A binder for this site on a VOC family protein from Flavobacteriaceae has to cope with mixed chemistry. Hydrophobic and aromatic side chains lie among acids, bases and loop backbone, so covering a greasy patch often means accommodating a polar group beside it. Nothing was tested at the bench: the structures and all changes in binding are model predictions.

Target sequence: MLIKEITLFTNNILRQKEFYRHILDFELVFDSADKIAFNSGDSVLSFQYKEAVKPSHLAFNIPSNKIEGALQWLQRRVEILPDGDNLIIDFKNWNAKAIYFYDADKNIMEFIARKDLGLNSRVNFSSASVLSISEIGIATTNIEAIYNQINAIKAIPVFDGNFQRFCAVGNDMGLFILINKTAKKWFPTREEAFTSEFIIKGDYNFSFINGEIKEIS

Starting minibinder, 88 residues: MKRRKSPMERRLNRSRAELQRLLARLSGDTPEGARLRADAEMYIGLLLRYARKVAYPDAPQRDPGSSPEEKLAEAAGVRRRARAHLRQ

A model of the two together, with the target as the first chain:
């Protein structure tokens, strides 16, 4: 699926603006007291002010051949979240390699290079290399119910997993990552998964607020 | 960075590509034909990712609690739903 925009919520606009603009060198494309937005290749990542927020998971697609360049680039800017001794995590069943880090709000961020996309770059990695938003996490107590709601808006295939613990739905361009928050924690930190909130625009147009999907136009 | 797919995975990827070419020859002119192709492509993807899991059992996974047996049972259930779609 194609993700044109994700809006996450933050209780500190200035702190998130400093992180994405100056630490990650992302292009600021909207700037107000209660909302900011950043170019993320073919997608936009926005933050809207909200007093009470929970950490989310969001991934960016990077060129299929640039995981090592992305690691070198990220290491100068943020602490990398390891899995054991590995800074680059090789998800062989997805034919993809990923790097994880926190943003300023402790959202679990990810750069993922998916070989099955076959989208290569010939230039050195920079923030301009980000292709699109790749993943958005949904923590719920009922994966099947959330899947059925998304699938009723627009048919979406299962990519990996099942309705018990973990289900990725969509394709290599964009996935909803559904987890049962009573059975599974976020990878790689093993932190508790809270029901976080977002707004999505693109192939899907809905809000996920208070654990509920509501279509928007 | 010298990641190589196993001989098993390379064979499965070639078989996937061949099946996708054959499925593309099914008429997409009818809603049923389009659904059957989409379902078949989904099931092929699920089986390929499962085969990669079997080929690389020690590799990290997004859901490290899922067993190969659970994945195989799920793939079999997905195939049954595909056959049900053909009767529609």
């Amino acid at each position: 699926m194609l993700i044109k925009e994700i809006t996450l919520f933050t209780n500190n606009i200035l702190r998130q603006k400093e992180f994405y603009r100056h630490i990650l060198d992302f292009e600021l494309v909207f700037d107000s007291a209660d909302k900011i937005a950043f170019n993320s290749g073919d997608s936009v990542l926005s933050f809207q002010y909200k007093e009470a927020v929970k950490p989310s998971h969001l991934a960016f697609n990077i060129p299929s051949n640039k995981i090592e360049g992305a690691l070198q680039w990220l290491q100068r800017r943020v602490e990398i979240l390891p899995d054991g001794d590995n800074l680059i995590i090789d998800f062989k069943n997805w034919n993809a390699k990923a790097i994880y880090f926190y943003d300023a709000d402790k959202n679990i961020m990810e750069f993922i290079a998916r070989k099955d996309l076959g989208l290569n770059s010939r230039v050195n990695f920079s923030s301009a290399s980000v292709l699109s938003i790749s993943e958005i996490g949904i923590a719920t107590t009922n994966i099947e119910a959330i899947y059925n709601q998304i699938n009723a808006i627009k048919a979406i295939p299962v990519f990996d997993g099942n309705f018990q613990r973990f289900c990725a739905v969509g394709n290599d361009m964009g996935l909803f990552i559904l987890i049962n928050k009573t059975a599974k924690k976020w990878f790689p930190t093993r932190e508790e998964a809270f029901t976080s909130e977002f707004i999505i625009k693109g192939d899907y147009n809905f809000s996920f607020i208070n654990g509920e999907i509501k279509e928007i136009s | 960075m010298k990641r190589r797919k196993s001989p098993m995975e390379r064979r499965l990827n070639r078989s996937r590509a061949e099946l996708q070419r054959l499925l593309a020859r099914l008429s997409g002119d009818t809603p049923e034909g389009a659904r059957l192709r989409a379902d078949a492509e989904m099931y092929i993807g699920l089986l390929l990712r499962y085969a990669r899991k079997v080929a690389y059992p020690d590799a990290p996974q997004r859901d490290p609690g899922s067993s190969p047996e659970e994945k195989l049972a799920e793939a079999a259930g997905v195939r049954r739903r595909a056959r049900a779609h053909l009767r529609q």

The binder began with its second helix against the target's Pro157 to Phe159 loop and Lys92 to Asn95 stretch, while the following binder loop reached toward target Glu110 and Glu135. Each variant was built on the running best and compared with it.

## Variant 1: positions 49 and 56

Binder arginine 49 was mutated to isoleucine, and tyrosine 56 to serine. Arg49 had rested against target Phe159 and hydrogen-bonded to its backbone, while Tyr56 lay against target Lys92. The variant was a far poorer predicted binder and was dropped. It could not be placed reliably on the target, and either mutation could have been responsible.

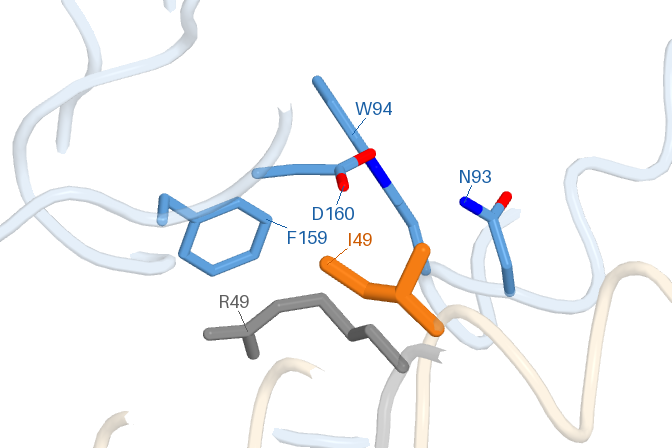
Arginine 49 to isoleucine, overlaid on the earlier pose near Asn93, Trp94, Phe159 and Asp160, with the old side chain gray, the new one orange and target residues blue. Each close-up shows one of several predicted models, with close polar atoms joined by dashes; the text follows the consensus of the predictions, so the two can differ.

## Variant 2: position 38

Alanine 38, in the binder's second helix, had no consistent target contact and was mutated to phenylalanine. This gave a better predicted binder, which became the running best. The binder repositioned, and the ring met target Ala155, Ile156 and Pro157, probably covering hydrophobic surface that a methyl group could not reach.

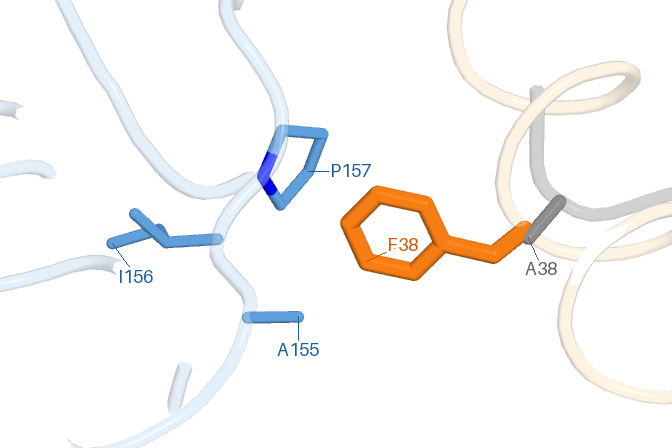
Alanine 38 to phenylalanine, beside target Ala155, Ile156 and Pro157.

## Variant 3: position 62

Arginine 62 in the binder's loop was mutated to lysine. It had lain against target Phe91, Trp94 and Phe166, formed salt bridges with Glu110 and Glu135, and hydrogen-bonded to Tyr100 and, through backbone, Lys184. Predicted binding was about the same, and arginine stayed. Lysine kept those interactions and avoided a close approach to target Arg114, suggesting that either long cation suits this aromatic, acidic pocket.

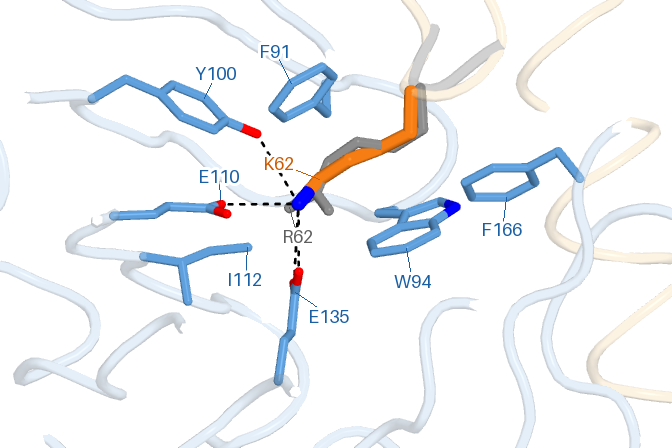
Arginine 62 to lysine, among target Phe91, Trp94, Tyr100, Glu110, Glu135 and Phe166.

## Variant 4: position 16

Arginine 16, in the binder's first helix, formed a salt bridge with target Asp116 and was mutated to histidine. The variant was neither a better nor a poorer predicted binder and was set aside. His16 made no lasting contact, but the binder moved, bringing its Arg49 against target Asn93 and its Val78 against target Val158 and Asn162. The bridge was apparently dispensable, or these gains offset it.

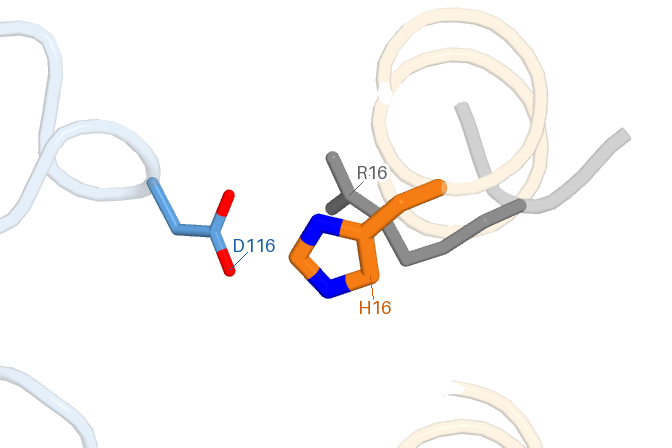
Arginine 16 to histidine, near target Asp116.

## Variant 5: position 70

Glutamate 70, in the binder's third helix, only grazed target Arg165 and was mutated to glutamine. The result was a comparable predicted binder, so glutamate remained. In a shifted arrangement Gln70 had no regular partner, and the charge seems to have contributed little.

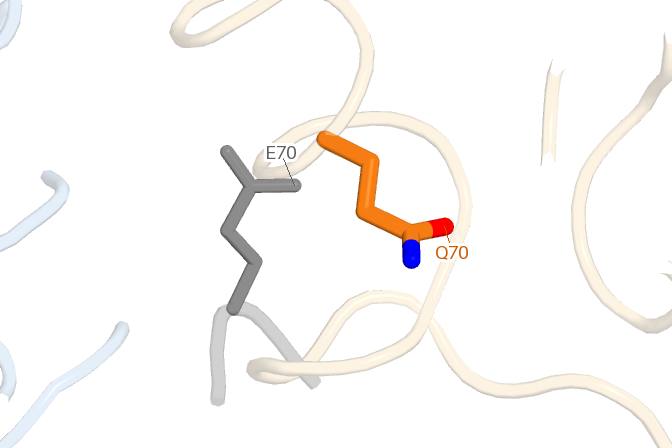
Glutamate 70 to glutamine, with the old binder overlaid on the new pose and no target residue near enough to draw.

## Variant 6: positions 42 and 64

Binder methionine 42 was mutated to arginine, and proline 64 to aspartate. Met42 had covered target Pro157 and Val158, while Pro64 brushed target Arg165 and Lys184. Together they made a better predicted binder, the new running best.

Arg42 retained methionine's contacts, and Asp64 formed salt bridges with Arg165 and Lys184. As the binder resettled, its Asp63 reached target Gly161 and its Arg16 left target Asp116. The new charge pairing is a plausible explanation, although neither mutation was tried alone.

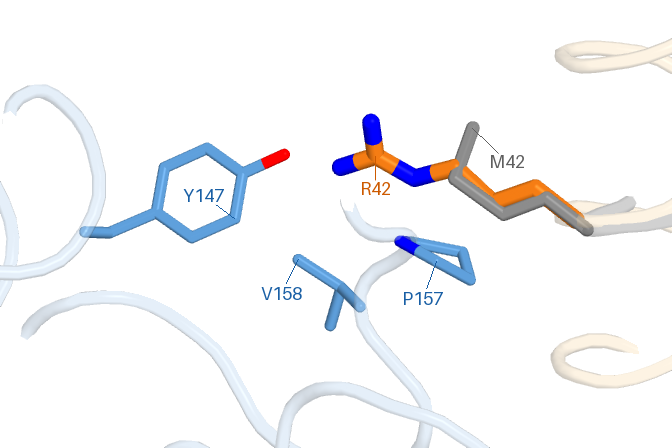
Methionine 42 to arginine, beside target Tyr147, Pro157 and Val158.

## Variant 7: position 42

The binder's arginine 42, lying across target Pro157 and Val158, was mutated to histidine. A far poorer predicted binder resulted, and it was discarded. His42 touched only Pro157, and the movement of the binder took Phe38 off target Ala155 and Ile156. The shorter ring probably could not span the surface that methionine and arginine had covered.

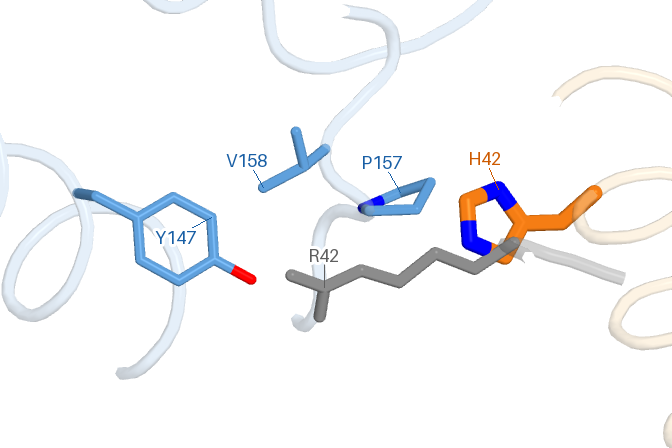
Arginine 42 to histidine, near target Tyr147, Pro157 and Val158.

## Variant 8: positions 46 and 62

Binder leucine 46 was mutated to glutamine, and arginine 62 to lysine. Leu46 had sat against target Val158 and Phe159. Arg62 occupied its pocket, here hydrogen-bonding to target His57 and Tyr100. The pair produced a far poorer predicted binder and was not kept.

Gln46 traded hydrophobic contact for a hydrogen bond to the Val158 backbone, and binder Phe38 and Arg42 lost part of their hold. Lys62 kept the salt bridges but not the bonds to His57 and Tyr100. Because lysine alone had been tolerated on an earlier design, the polar glutamine is the likelier cause.

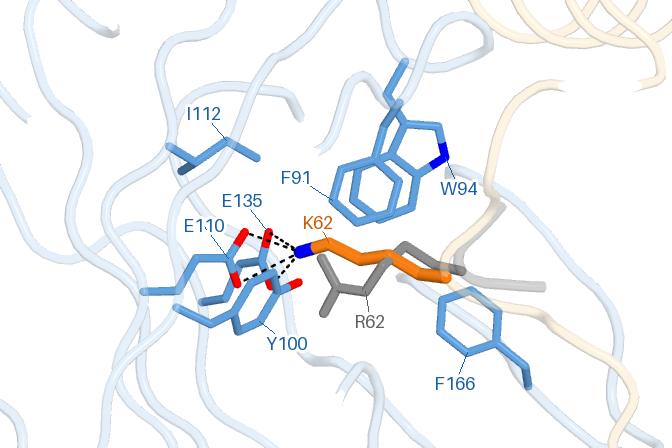
Arginine 62 to lysine, surrounded by target Phe91, Trp94, Tyr100, Glu110, Glu135 and Phe166.

## Variant 9: position 64

Aspartate 64, the binder's salt-bridge partner for target Arg165 and Lys184, was mutated to arginine. The charge reversal gave a far poorer predicted binder, and aspartate was retained. Arg64 only skimmed Arg165, and the binder shifted until Phe38 had left target Ala155, Ile156 and Pro157. Repulsion from the basic patch probably added to the cost of the lost bridges.

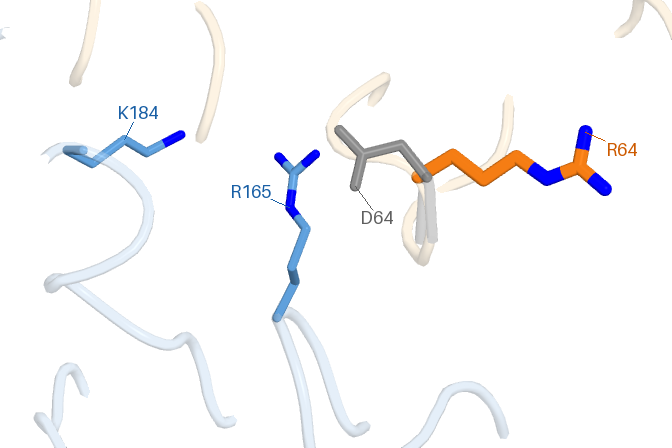
Aspartate 64 to arginine, facing target Arg165 and Lys184.

## Variant 10: position 49

Binder arginine 49, which contacted both target Phe159 and its backbone, was mutated to valine. This variant was a far poorer predicted binder and went no further. Val49 touched target Asp160 instead, and in the altered pose binder Asp64 lost its bridge to target Arg165. Valine's side chain cannot donate a hydrogen bond, which may have loosened the helix's anchorage.

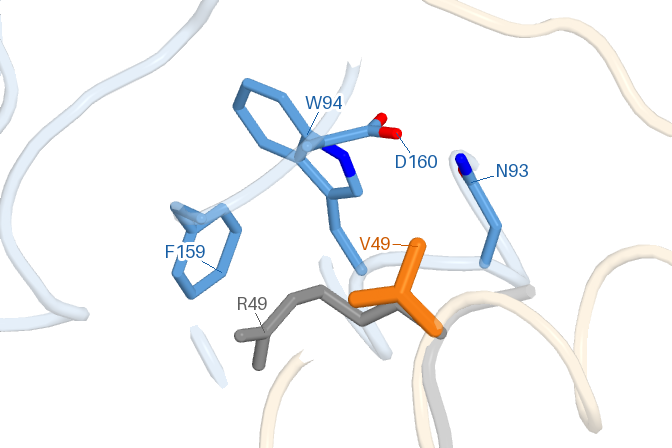
Arginine 49 to valine, near target Asn93, Trp94, Phe159 and Asp160.

## Variant 11: positions 46 and 70

Binder leucine 46 was mutated to isoleucine, and glutamate 70 to proline. Leu46 had covered target Val158 and Phe159, whereas Glu70 had no stable partner. The combination was rejected as a far poorer predicted binder.

Ile46 scarcely reached Val158, Pro70 found no partner, and binder Phe38 and Arg42 again slipped. Isoleucine's branching near the backbone may fit badly, or proline may have disturbed the third helix; the two effects were not separated.

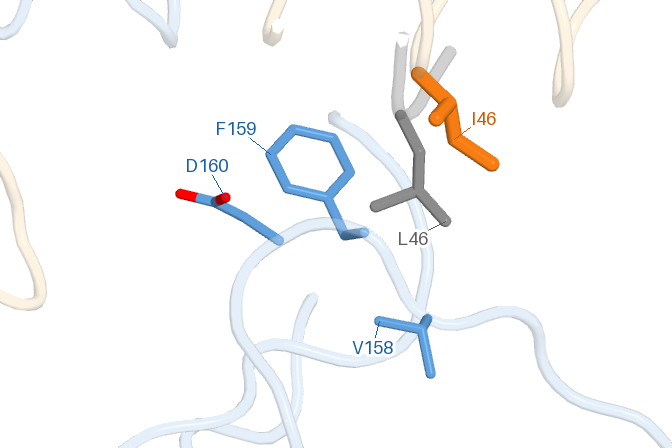
Leucine 46 to isoleucine, beside target Val158, Phe159 and Asp160.

## Variant 12: position 60

Proline 60, in the binder's loop, nestled against target Ile89, Asp90 and Phe91 and was mutated to phenylalanine. The running best stood, as this was a far poorer predicted binder. The ring met target Phe91 and Phe187 but left Ile89 and Asp90, and binder Arg62 lost its hydrogen bond to target Tyr100. Proline's compact, rigid shape may help aim Arg62 into its pocket.

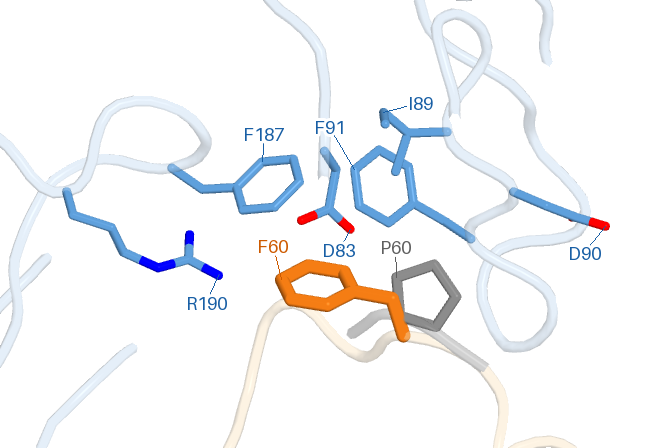
Proline 60 to phenylalanine, near target Ile89, Asp90, Phe91 and Phe187.

## Variant 13: positions 42 and 71

Binder arginine 42 was mutated to lysine, and lysine 71, in the third helix, to serine. Arg42 had spanned target Pro157 and Val158, and Lys71 lightly touched target Gly161. The outcome was a far poorer predicted binder, so neither mutation was carried forward.

Lys42, like histidine earlier, held only Pro157, suggesting that Val158 coverage matters more than positive charge. However, Ser71 and binder Asp63 both lost touch with Gly161, so the cause remained uncertain.

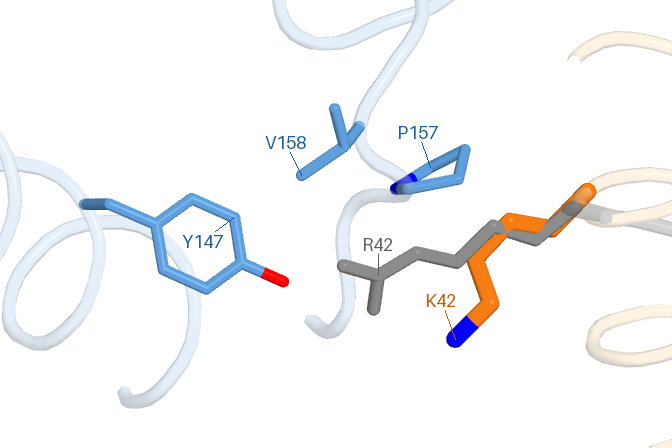
Arginine 42 to lysine, near target Tyr147, Pro157 and Val158.

## Variant 14: position 49

Arginine 49, the binder's hydrogen-bond donor to the target's Phe159 backbone, was mutated to phenylalanine. It proved a far poorer predicted binder and was abandoned. No dependable placement emerged, so there were no contacts to interpret, though the ring could not have supplied arginine's hydrogen bond.

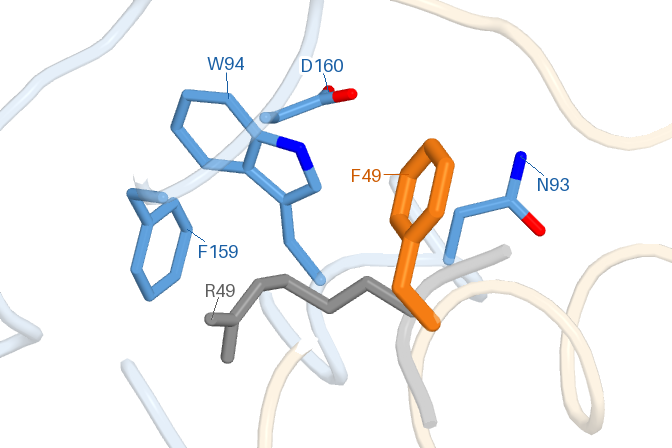
Arginine 49 to phenylalanine, with target Asn93, Trp94, Phe159 and Asp160.

## Variant 15: position 71

The binder's lysine 71, in glancing contact with target Gly161, was mutated to tyrosine. This yielded a far better predicted binder, which took over as the running best. Tyr71 hydrogen-bonded to the Gly161 backbone. Binder Arg42 also gained a hydrogen bond to target Tyr147, while binder Leu46 and Ser66 reached target Asp160 and Gly161, respectively. The stiffer side chain probably held a donor against backbone that glycine leaves accessible, steadying the neighboring contacts.

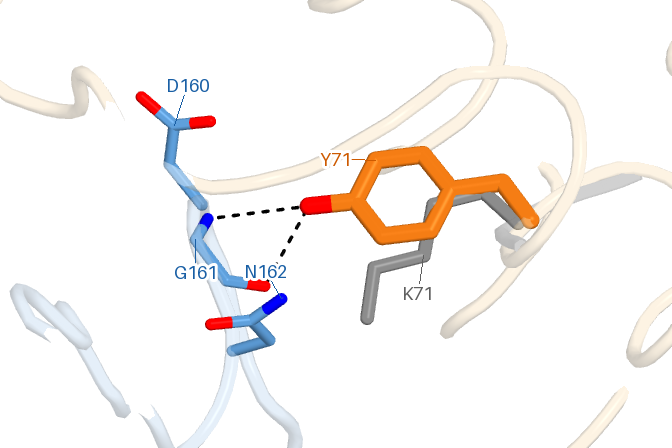
Lysine 71 to tyrosine, beside target Asp160, Gly161 and Asn162.

## Variant 16: position 49

Binder arginine 49 was mutated to leucine. It now lay against target Asn93 as well as Phe159, still bonded to the latter's backbone. The variant was a far poorer predicted binder, and arginine was kept.

Leu49 touched target Trp94, Phe159 and Asp160 but made no hydrogen bond. Binder Arg42 lost target Tyr147 and Pro157, and binder Leu46 lost Phe159. As with the other replacements here, hydrophobic bulk apparently could not substitute for arginine's reach and polar tip.

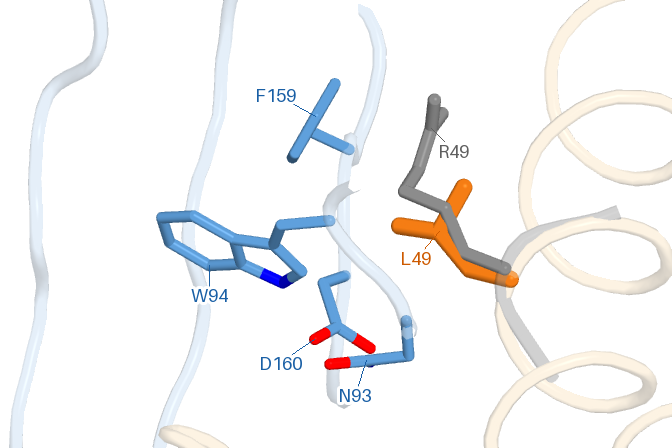
Arginine 49 to leucine, among target Asn93, Trp94, Phe159 and Asp160.

## The resulting design

Variant 15 was the best overall and a far better predicted binder than the start. It carried alanine 38 to phenylalanine, methionine 42 to arginine, proline 64 to aspartate and lysine 71 to tyrosine, and its interface was modelled with confidence.

Final sequence: MKRRKSPMERRLNRSRAELQRLLARLSGDTPEGARLRFDAERYIGLLLRYARKVAYPDAPQRDDGSSPEEYLAEAAGVRRRARAHLRQ

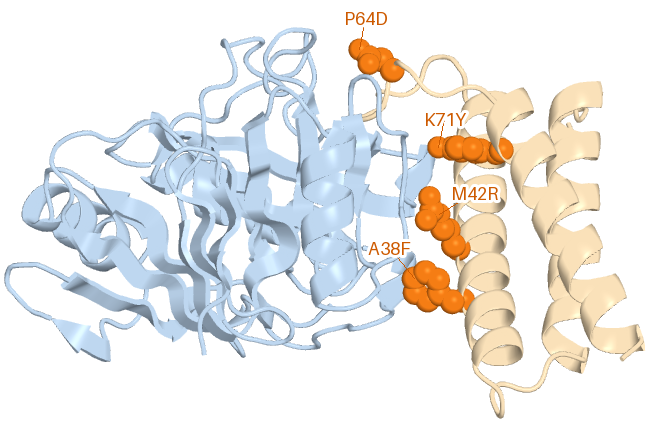
The final complex, with the target pale blue, the binder pale orange and the side chains that differ from the start as orange spheres.

The predictions favored close coverage of the target's Ala155 to Gly161 loop: an aromatic ring at binder position 38, a side chain reaching both Pro157 and Val158 at 42, and leucine at 46. They also favored hydrogen bonds to that loop's backbone from binder Arg49 and Tyr71.

In the binder's own loop, they favored proline at 60, a long cation at 62 for the pocket at target Glu110 and Glu135, and an acid at 64 facing target Arg165 and Lys184. Binder Arg52, Lys53 and Tyr56 met target Lys92 and Asn93 but were never varied alone, while the charges at 16 and 70 seemed expendable.

The models argued against hydrophobic replacements at 49, histidine at 42, a bulky ring at 60 and positive charge at 64. With less certainty, since they came in pairs, they also disfavored lysine at 42 and glutamine or isoleucine at 46.